# Reading a minibinder interface on Testis-expressed protein 30

An arginine on one strand of Testis-expressed protein 30, from Clupeocephala, offers a binder a positive charge, a long side chain to lean against and a backbone to pair with. The starting design, a 68-residue minibinder, meets this arginine and the strands, helices and loops around it. All structures and binding effects here are computed, and none has been tested by experiment.

Target sequence: MNFRHLMSLAHSVARSGFLCLRFTCKGLNLTYRVSAYRAVVEYLKALEKFPVKNIFLGGRSMGARAAVALARQLCAEDEEAVQGVLCVSFPLHPPGQTHMYSQRSGDLQALSHVPVLFVSGTADNMCEQKLLEKVVAQIKTSSAVHWVEGASHGLTVTGRNEELVLTEVNSVILAWIQEHV

Starting binder: MEIIASAIIVVKDGKFLYYINVDVDGEDTFYLLKEKLFQKALKILLKMGNLRILDDEEEPFGRIIEID

Structure prediction before any mutation:
Amino acid sequence: MNFRHLMSLAHSVARSGFLCLRFTCKGLNLTYRVSAYRAVVEYLKALEKFPVKNIFLGGRSMGARAAVALARQLCAEDEEAVQGVLCVSFPLHPPGQTHMYSQRSGDLQALSHVPVLFVSGTADNMCEQKLLEKVVAQIKTSSAVHWVEGASHGLTVTGRNEELVLTEVNSVILAWIQEHV
Amino acid sequence: MEIIASAIIVVKDGKFLYYINVDVDGEDTFYLLKEKLFQKALKILLKMGNLRILDDEEEPFGRIIEID
């Protein structure tokens, strides 16, 4: 399911004339994931003849946190390094521990000049809707949130076809990418 | 018939594994490539569009074909 969401997105992006490169690494440690993500970006930049002007970073859950953290690092070095950041099911807090949301939003609060799109479920127990909206109101860069009504952290909605949810999500993301190219 | 391709890098122990994912009418195949072949494939794919990079939670699984 989680692999299907990002694979479905990658296929939609490819249909629209954009190349989607995905990476993965073994490890739940955020610092390690950010280092791996950065190594991939630097590898691609080192390849001759790659026009890297329109780089969007993204991820789901922990990967969304890694994308935000990397965007902060890269944009501190080059303000135009990243054109946008996509956060699917951003894990703002652990389940039942909403008080921890401030600890996980620091990189978001530090971003400037980088548009951010959030796609999250209204029933996500790792991202309380009112708390994310509070964080988004405080972000210093252009930001938007798409709420998938009734969706869990895995973007599943009881009684709703999974393919229809994926279509909704992919359409929102693609339109947003096209607005910021 | 619809054919969609994307690129995947798996990071393990500071090293990269290189895949091209090809979807033919909803059936995914993952080609594990040596680096030089991956770079050639990536160069071709980049001529088709702008680069997008996603942190994916899962490694390729299922139909995997290793290219020597």

The arginine is target R22. Binder strands 1 and 4 pair with the target strand that carries it, while the binder's helix lies against target L19, Y43 and F50. Each candidate makes one or more swaps in the binder and is compared with the running best, initially the starting design.

## Strand 1 and the surroundings of target R22

What does S6->D/G49->F/D56->F do, with one swap in strand 1 and the others in the loops flanking strand 4?

Result: The candidate is predicted to bind more weakly. Binder S6 and G49 only graze the target, but D56 forms a salt bridge with target R22, which phenylalanine cannot make. That loss is a plausible cause, although the swaps come together and the new complex cannot be modeled reliably.

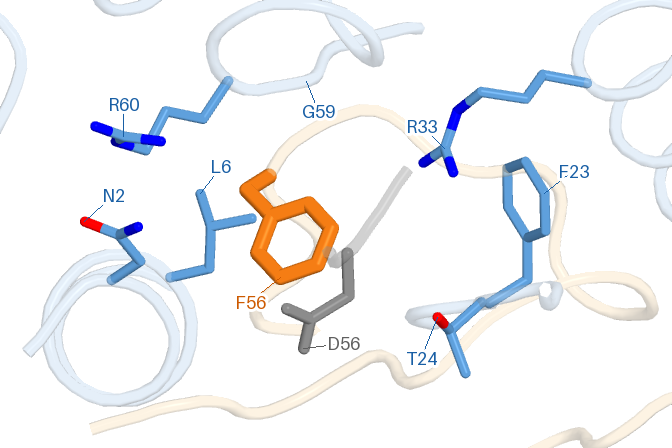
Binder D56->F is shown near target L6, F23, T24 and R60, with the old side chain gray, the new one orange and target residues blue. The close-ups each come from a single predicted structure, whose polar contacts are dashed; the text goes by what most predictions agree on, which may be fewer bonds.

How does I9->Y/P60->F fare, with aromatic rings in strand 1 and the loop after strand 4?

Result: Predicted binding is weaker. Binder I9 nestles against target L21, V40 and Y43, whereas P60 has no lasting contact. Tyrosine may be too large and polar for the isoleucine's place, but there is no dependable pose to confirm this.

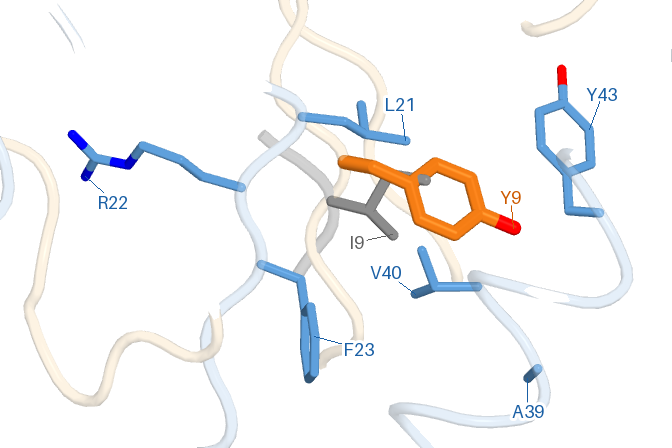
Binder I9->Y is shown with target L21, V40 and Y43.

What happens with I8->H/F61->S, one position along in each segment?

Result: This candidate is predicted to bind more tightly and becomes the running best. Like isoleucine, binder H8 leans on target R22, but it also reaches F23 and hydrogen-bonds to T24. Binder E58 gains a backbone hydrogen bond to target T24, while binder V10 loses touch with that residue and I9 with target Y43. Position 61 has no steady contact before or after, so histidine, with its flat, polar ring, is the likelier contributor, though it is not tested alone.

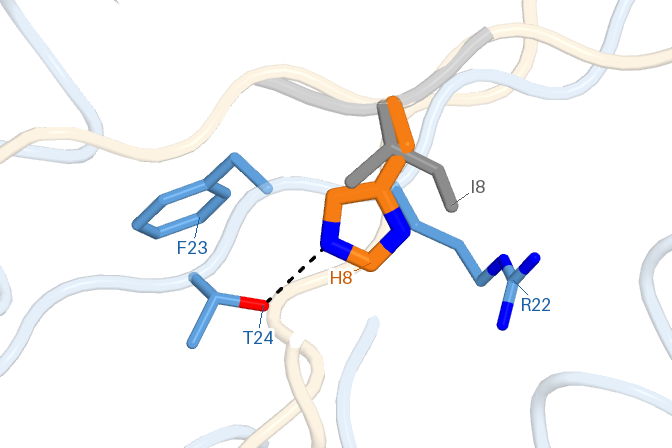
Binder I8->H is shown beside target R22, F23 and T24.

## Strand 4 and its neighbors

What follows from V11->M/L51->M, which puts methionines into strands 1 and 4?

Result: Predicted binding is about the same, and the running best stands. Binder M11 keeps valine's backbone bond to target T24 and its contacts with C25 and A36. Binder M51 loses leucine's contacts with target L19, L44 and V52 and its backbone bond to F56. The contacts do not explain why this costs so little.

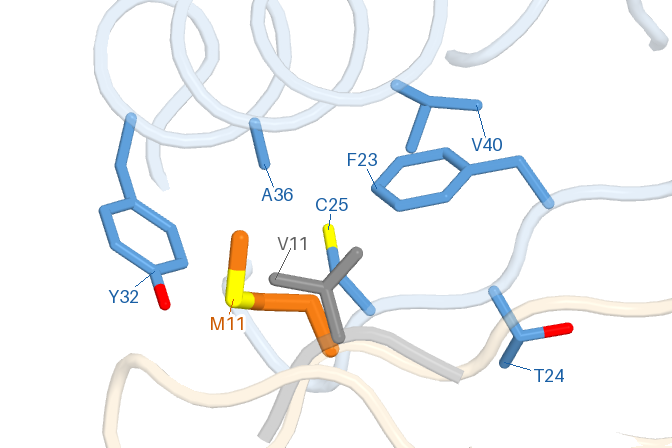
Binder V11->M is shown with target T24, C25 and A36.

How does the complex respond to F38->Q/M48->L/E57->D, in the helix and the loops on either side of strand 4?

Result: These swaps are predicted to destabilize it greatly. Binder M48 rests against target G17, while F38 and E57 only brush the target, so the old contacts say little, and no reliable new pose emerges. Glutamine in place of a hydrophobic helix residue might disturb the binder's own fold, but that is conjecture.

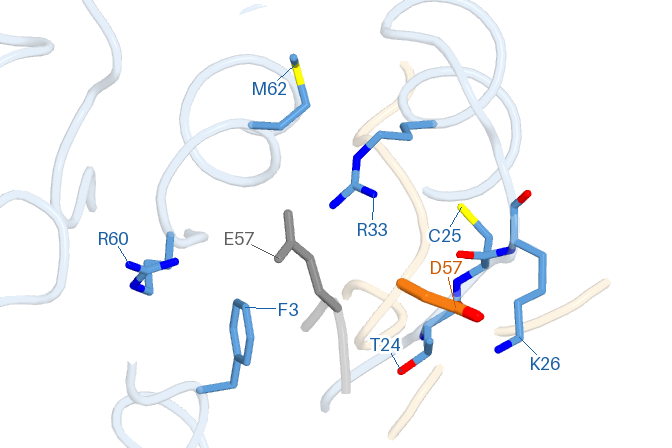
Binder E57->D is shown near target T24, R33, R60 and M62.

What comes of smaller side chains in strands 1 and 4, as in H8->T/I53->A/D55->S?

Result: Predicted binding is much weaker. In the running best, binder I53 sits among target Y37, V41, L44 and L57, and binder D55 forms a salt bridge with target R33. Alanine would leave hydrophobic space empty, serine has no charge, and threonine lacks the ring that meets target R22 and F23. With the new pose uncertain, any of these could matter.

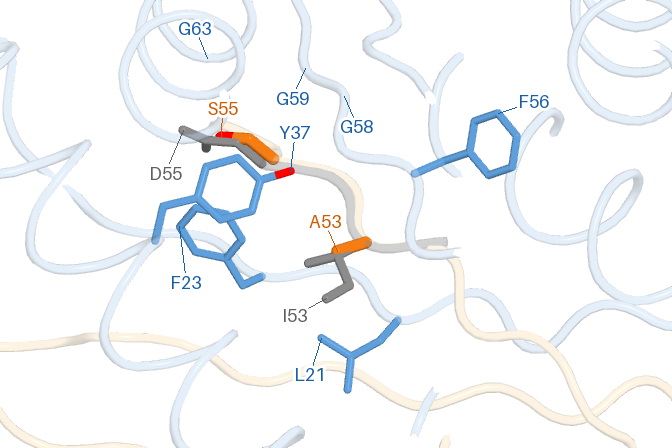
Binder I53->A/D55->S is shown with target F23, Y37, G58 and G63.

Where does F16->P/L54->R, in strands 2 and 4, leave the design?

Result: It is predicted to bind far more weakly. Binder F16 covers target A39, V40 and Y43, and binder L54 lies against target L9, C20, R22 and G58. The candidate cannot be placed with confidence, and both swaps are suspect: proline tends to break strands, and arginine would bring positive charge into a largely nonpolar spot beside target R22.

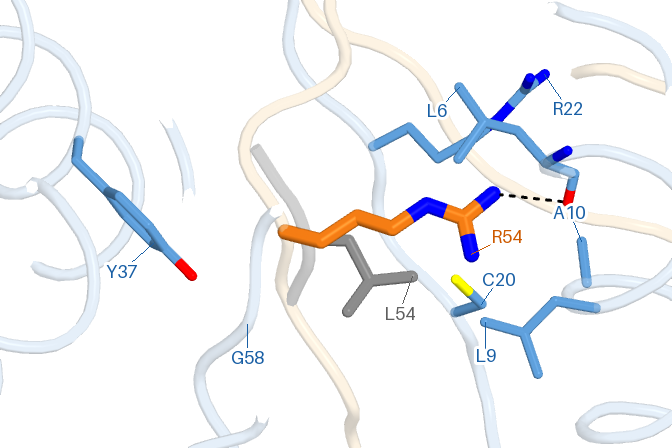
Binder L54->R is shown among target L9, C20, R22 and G58.

## Around target G17 and Y43

What does M48->S do by itself, in the loop between the helix and strand 4?

Result: Predicted binding is much stronger, and this becomes the running best. Methionine merely rests against target G17, whereas serine hydrogen-bonds to its backbone. The binder's helix also gains contacts: L42 with target F50, L46 with target P51, and K43 with the backbone of target E48. Binder R52 loses contact with target F18. A small hydroxyl side chain appears to suit this stretch of target backbone and may let the helix settle closer.

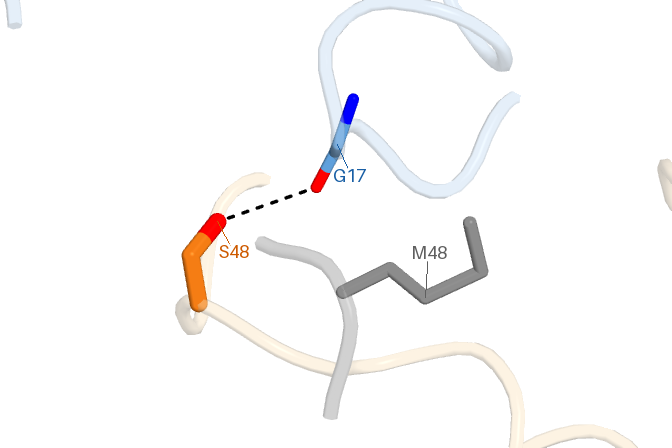
Binder M48->S is shown next to target G17.

What is the effect of Y18->F, which removes a hydroxyl from strand 2?

Result: Predicted binding is essentially unchanged, so the swap is not kept. Either ring lies against target Y43, suggesting that the binder's hydroxyl adds little here.

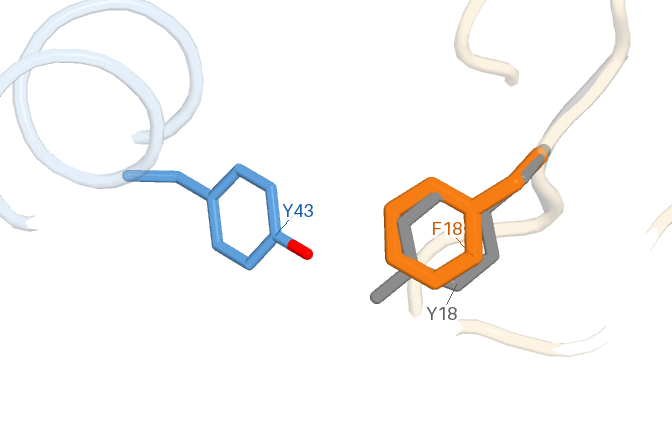
Binder Y18->F is shown beside target Y43.

How does G49->F fare alone, just before strand 4?

Result: It is predicted to destabilize the complex severely. In the running best, binder G49 makes backbone hydrogen bonds with target K53 and N54. Phenylalanine trades these for contact with target G17, F18 and L19, and binder K43 loses its bond to target E48. Glycine probably permits a backbone shape or close approach that the bulky residue cannot match.

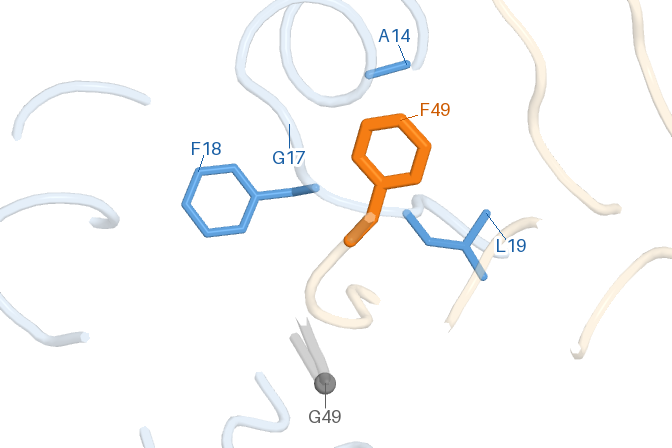
Binder G49->F is shown with target G17, F18 and L19.

## The pocket beside target L9 and G58

What happens when A5->L/V11->S/L54->F alters strands 1 and 4 together?

Result: The candidate is predicted to bind much more weakly. Binder A5 barely reaches target A14, binder V11 touches target C25 and A36, and binder L54 meets target C20, R22 and G58. Serine may give up useful hydrophobic contact, or either larger residue may fit poorly. The swaps are not separated, and no trustworthy pose settles the matter.

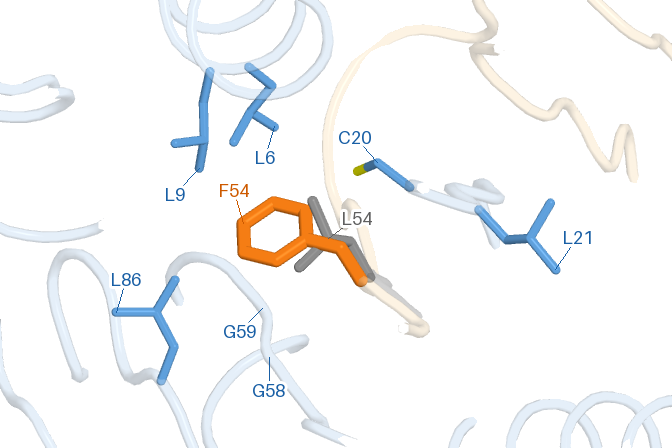
Binder L54->F is shown among target L6, L9, C20 and G58.

And what of L46->I/R52->V/L54->Y, in the helix and strand 4?

Result: These swaps are predicted to stabilize the complex, and all pass into the running best. Binder Y54 gives up leucine's contacts with target C20 and R22, keeps G58, and reaches L6, L9, G59 and V88. Binder V52 stays against target V13 and gains F18, but sheds arginine's contacts with C20, F56, L86 and I177. Both retain their backbone pairing. Binder I46 keeps target L19, F50 and P51 but loses target V52.

Tyrosine may fill the pocket better, and valine generally suits strands, though the credit belongs to the set. Since tyrosine fits, ring size alone is unlikely to explain the previous candidate's result.

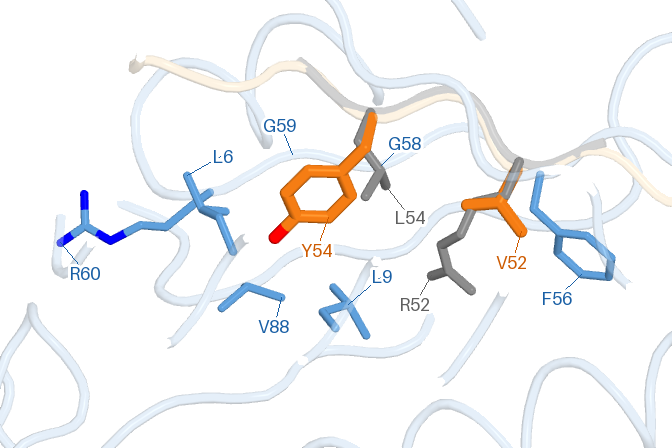
Binder R52->V/L54->Y is shown with target L6, L9, F56, G58 and V88.

## The helix and the flanks of the interface

What difference does H8->Y/F16->M/I46->L make, across strands 1 and 2 and the helix?

Result: Predicted binding stays about level, and the running best is retained. Binder Y8 touches target R22, F23 and T24 but lacks histidine's hydrogen bond. Binder M16 covers the same patch as phenylalanine, and L46 regains target V52. The added contact may offset lost hydrogen bonds, which include those from binder S48 and E58.

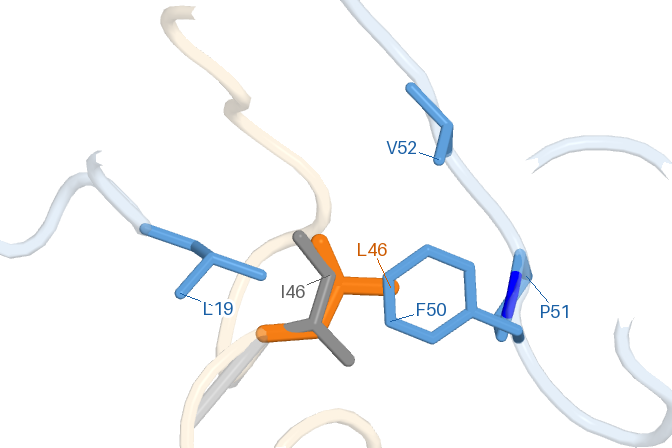
Binder I46->L is shown with target L19, F50, P51 and V52.

How does N21->H/F30->I/E35->T compare, with swaps in strands 2 and 3 and the helix?

Result: It is predicted to bind about as tightly and is not carried forward. Binder H21 still hydrogen-bonds to target R22, as does binder T35 to target Y43, while binder I30 loses phenylalanine's contact with target M7. These positions seem tolerant, perhaps because their polar links survive.

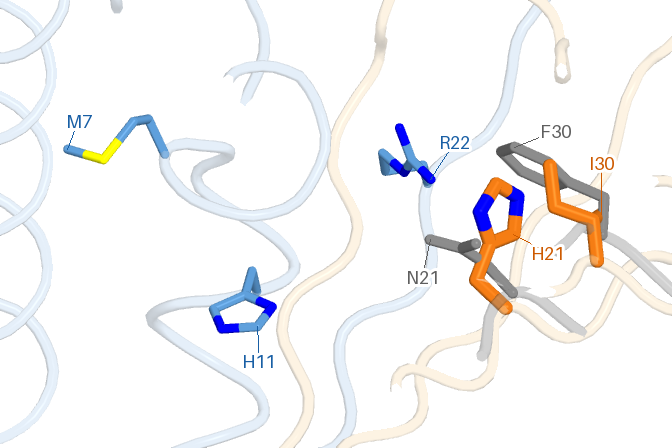
Binder N21->H/F30->I is shown near target M7, H11 and R22.

What does E35->H/N50->V/L51->Q bring to the helix and the start of strand 4?

Result: Predicted binding hardly changes, leaving the running best in place. Binder H35 preserves the hydrogen bond to target Y43. Binder V50 exchanges a hydrogen bond to target N54 for nonpolar contact with F56 and V181. Binder Q51 keeps leucine's contacts and backbone bonds and adds target L44 and I55. Gains and losses appear to balance.

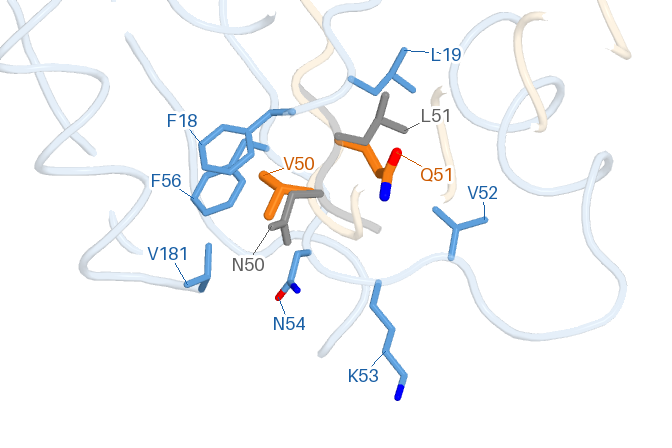
Binder N50->V/L51->Q is shown with target F18, L19, N54, F56 and V181.

## The whole interface

The best design overall carries I8->H/L46->I/M48->S/R52->V/L54->Y/F61->S and is predicted to bind much more tightly than the start.

Final binder: MEIIASAHIVVKDGKFLYYINVDVDGEDTFYLLKEKLFQKALKILIKSGNLVIYDDEEEPSGRIIEID

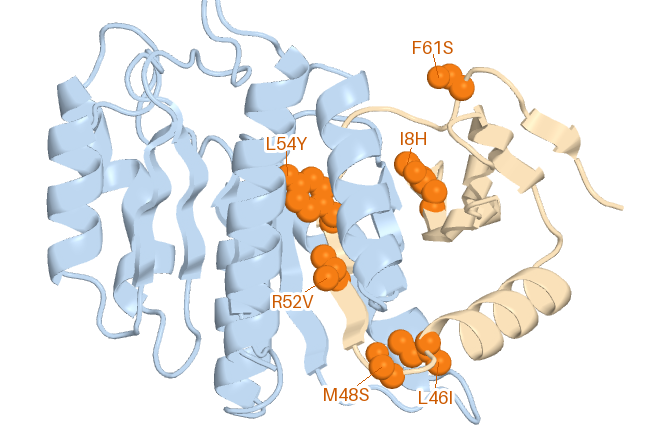
The final complex is shown with the target pale blue, the binder pale orange and the side chains that differ from the start as orange spheres.

The predictions favor a binder built on backbone pairing, with strand 1 along target C20 to T24, and strand 4 between target L19 to F23 and N54 to G58. They favor hydrophobic side chains at binder positions 9, 11, 16, 46 and 53, histidine or another ring at 8, and tyrosine at 54 alongside valine at 52. Aspartates at binder 55 and 56 complement target R33 and R22. Most of these preferences are inferred from grouped swaps.

The clearest evidence comes from single swaps in the binder loop before strand 4, where the predictions favor serine over methionine at 48 and glycine over phenylalanine at 49. Binder positions 18, 21, 30, 35, 50 and 51 accept the alternatives tried. The predictions argue against bulk at binder 49 and, less certainly, against tyrosine at 9, proline at 16, positive charge at 54, trimming the hydrophobic side chains at 11 and 53, or removing the acids that face the target's arginines.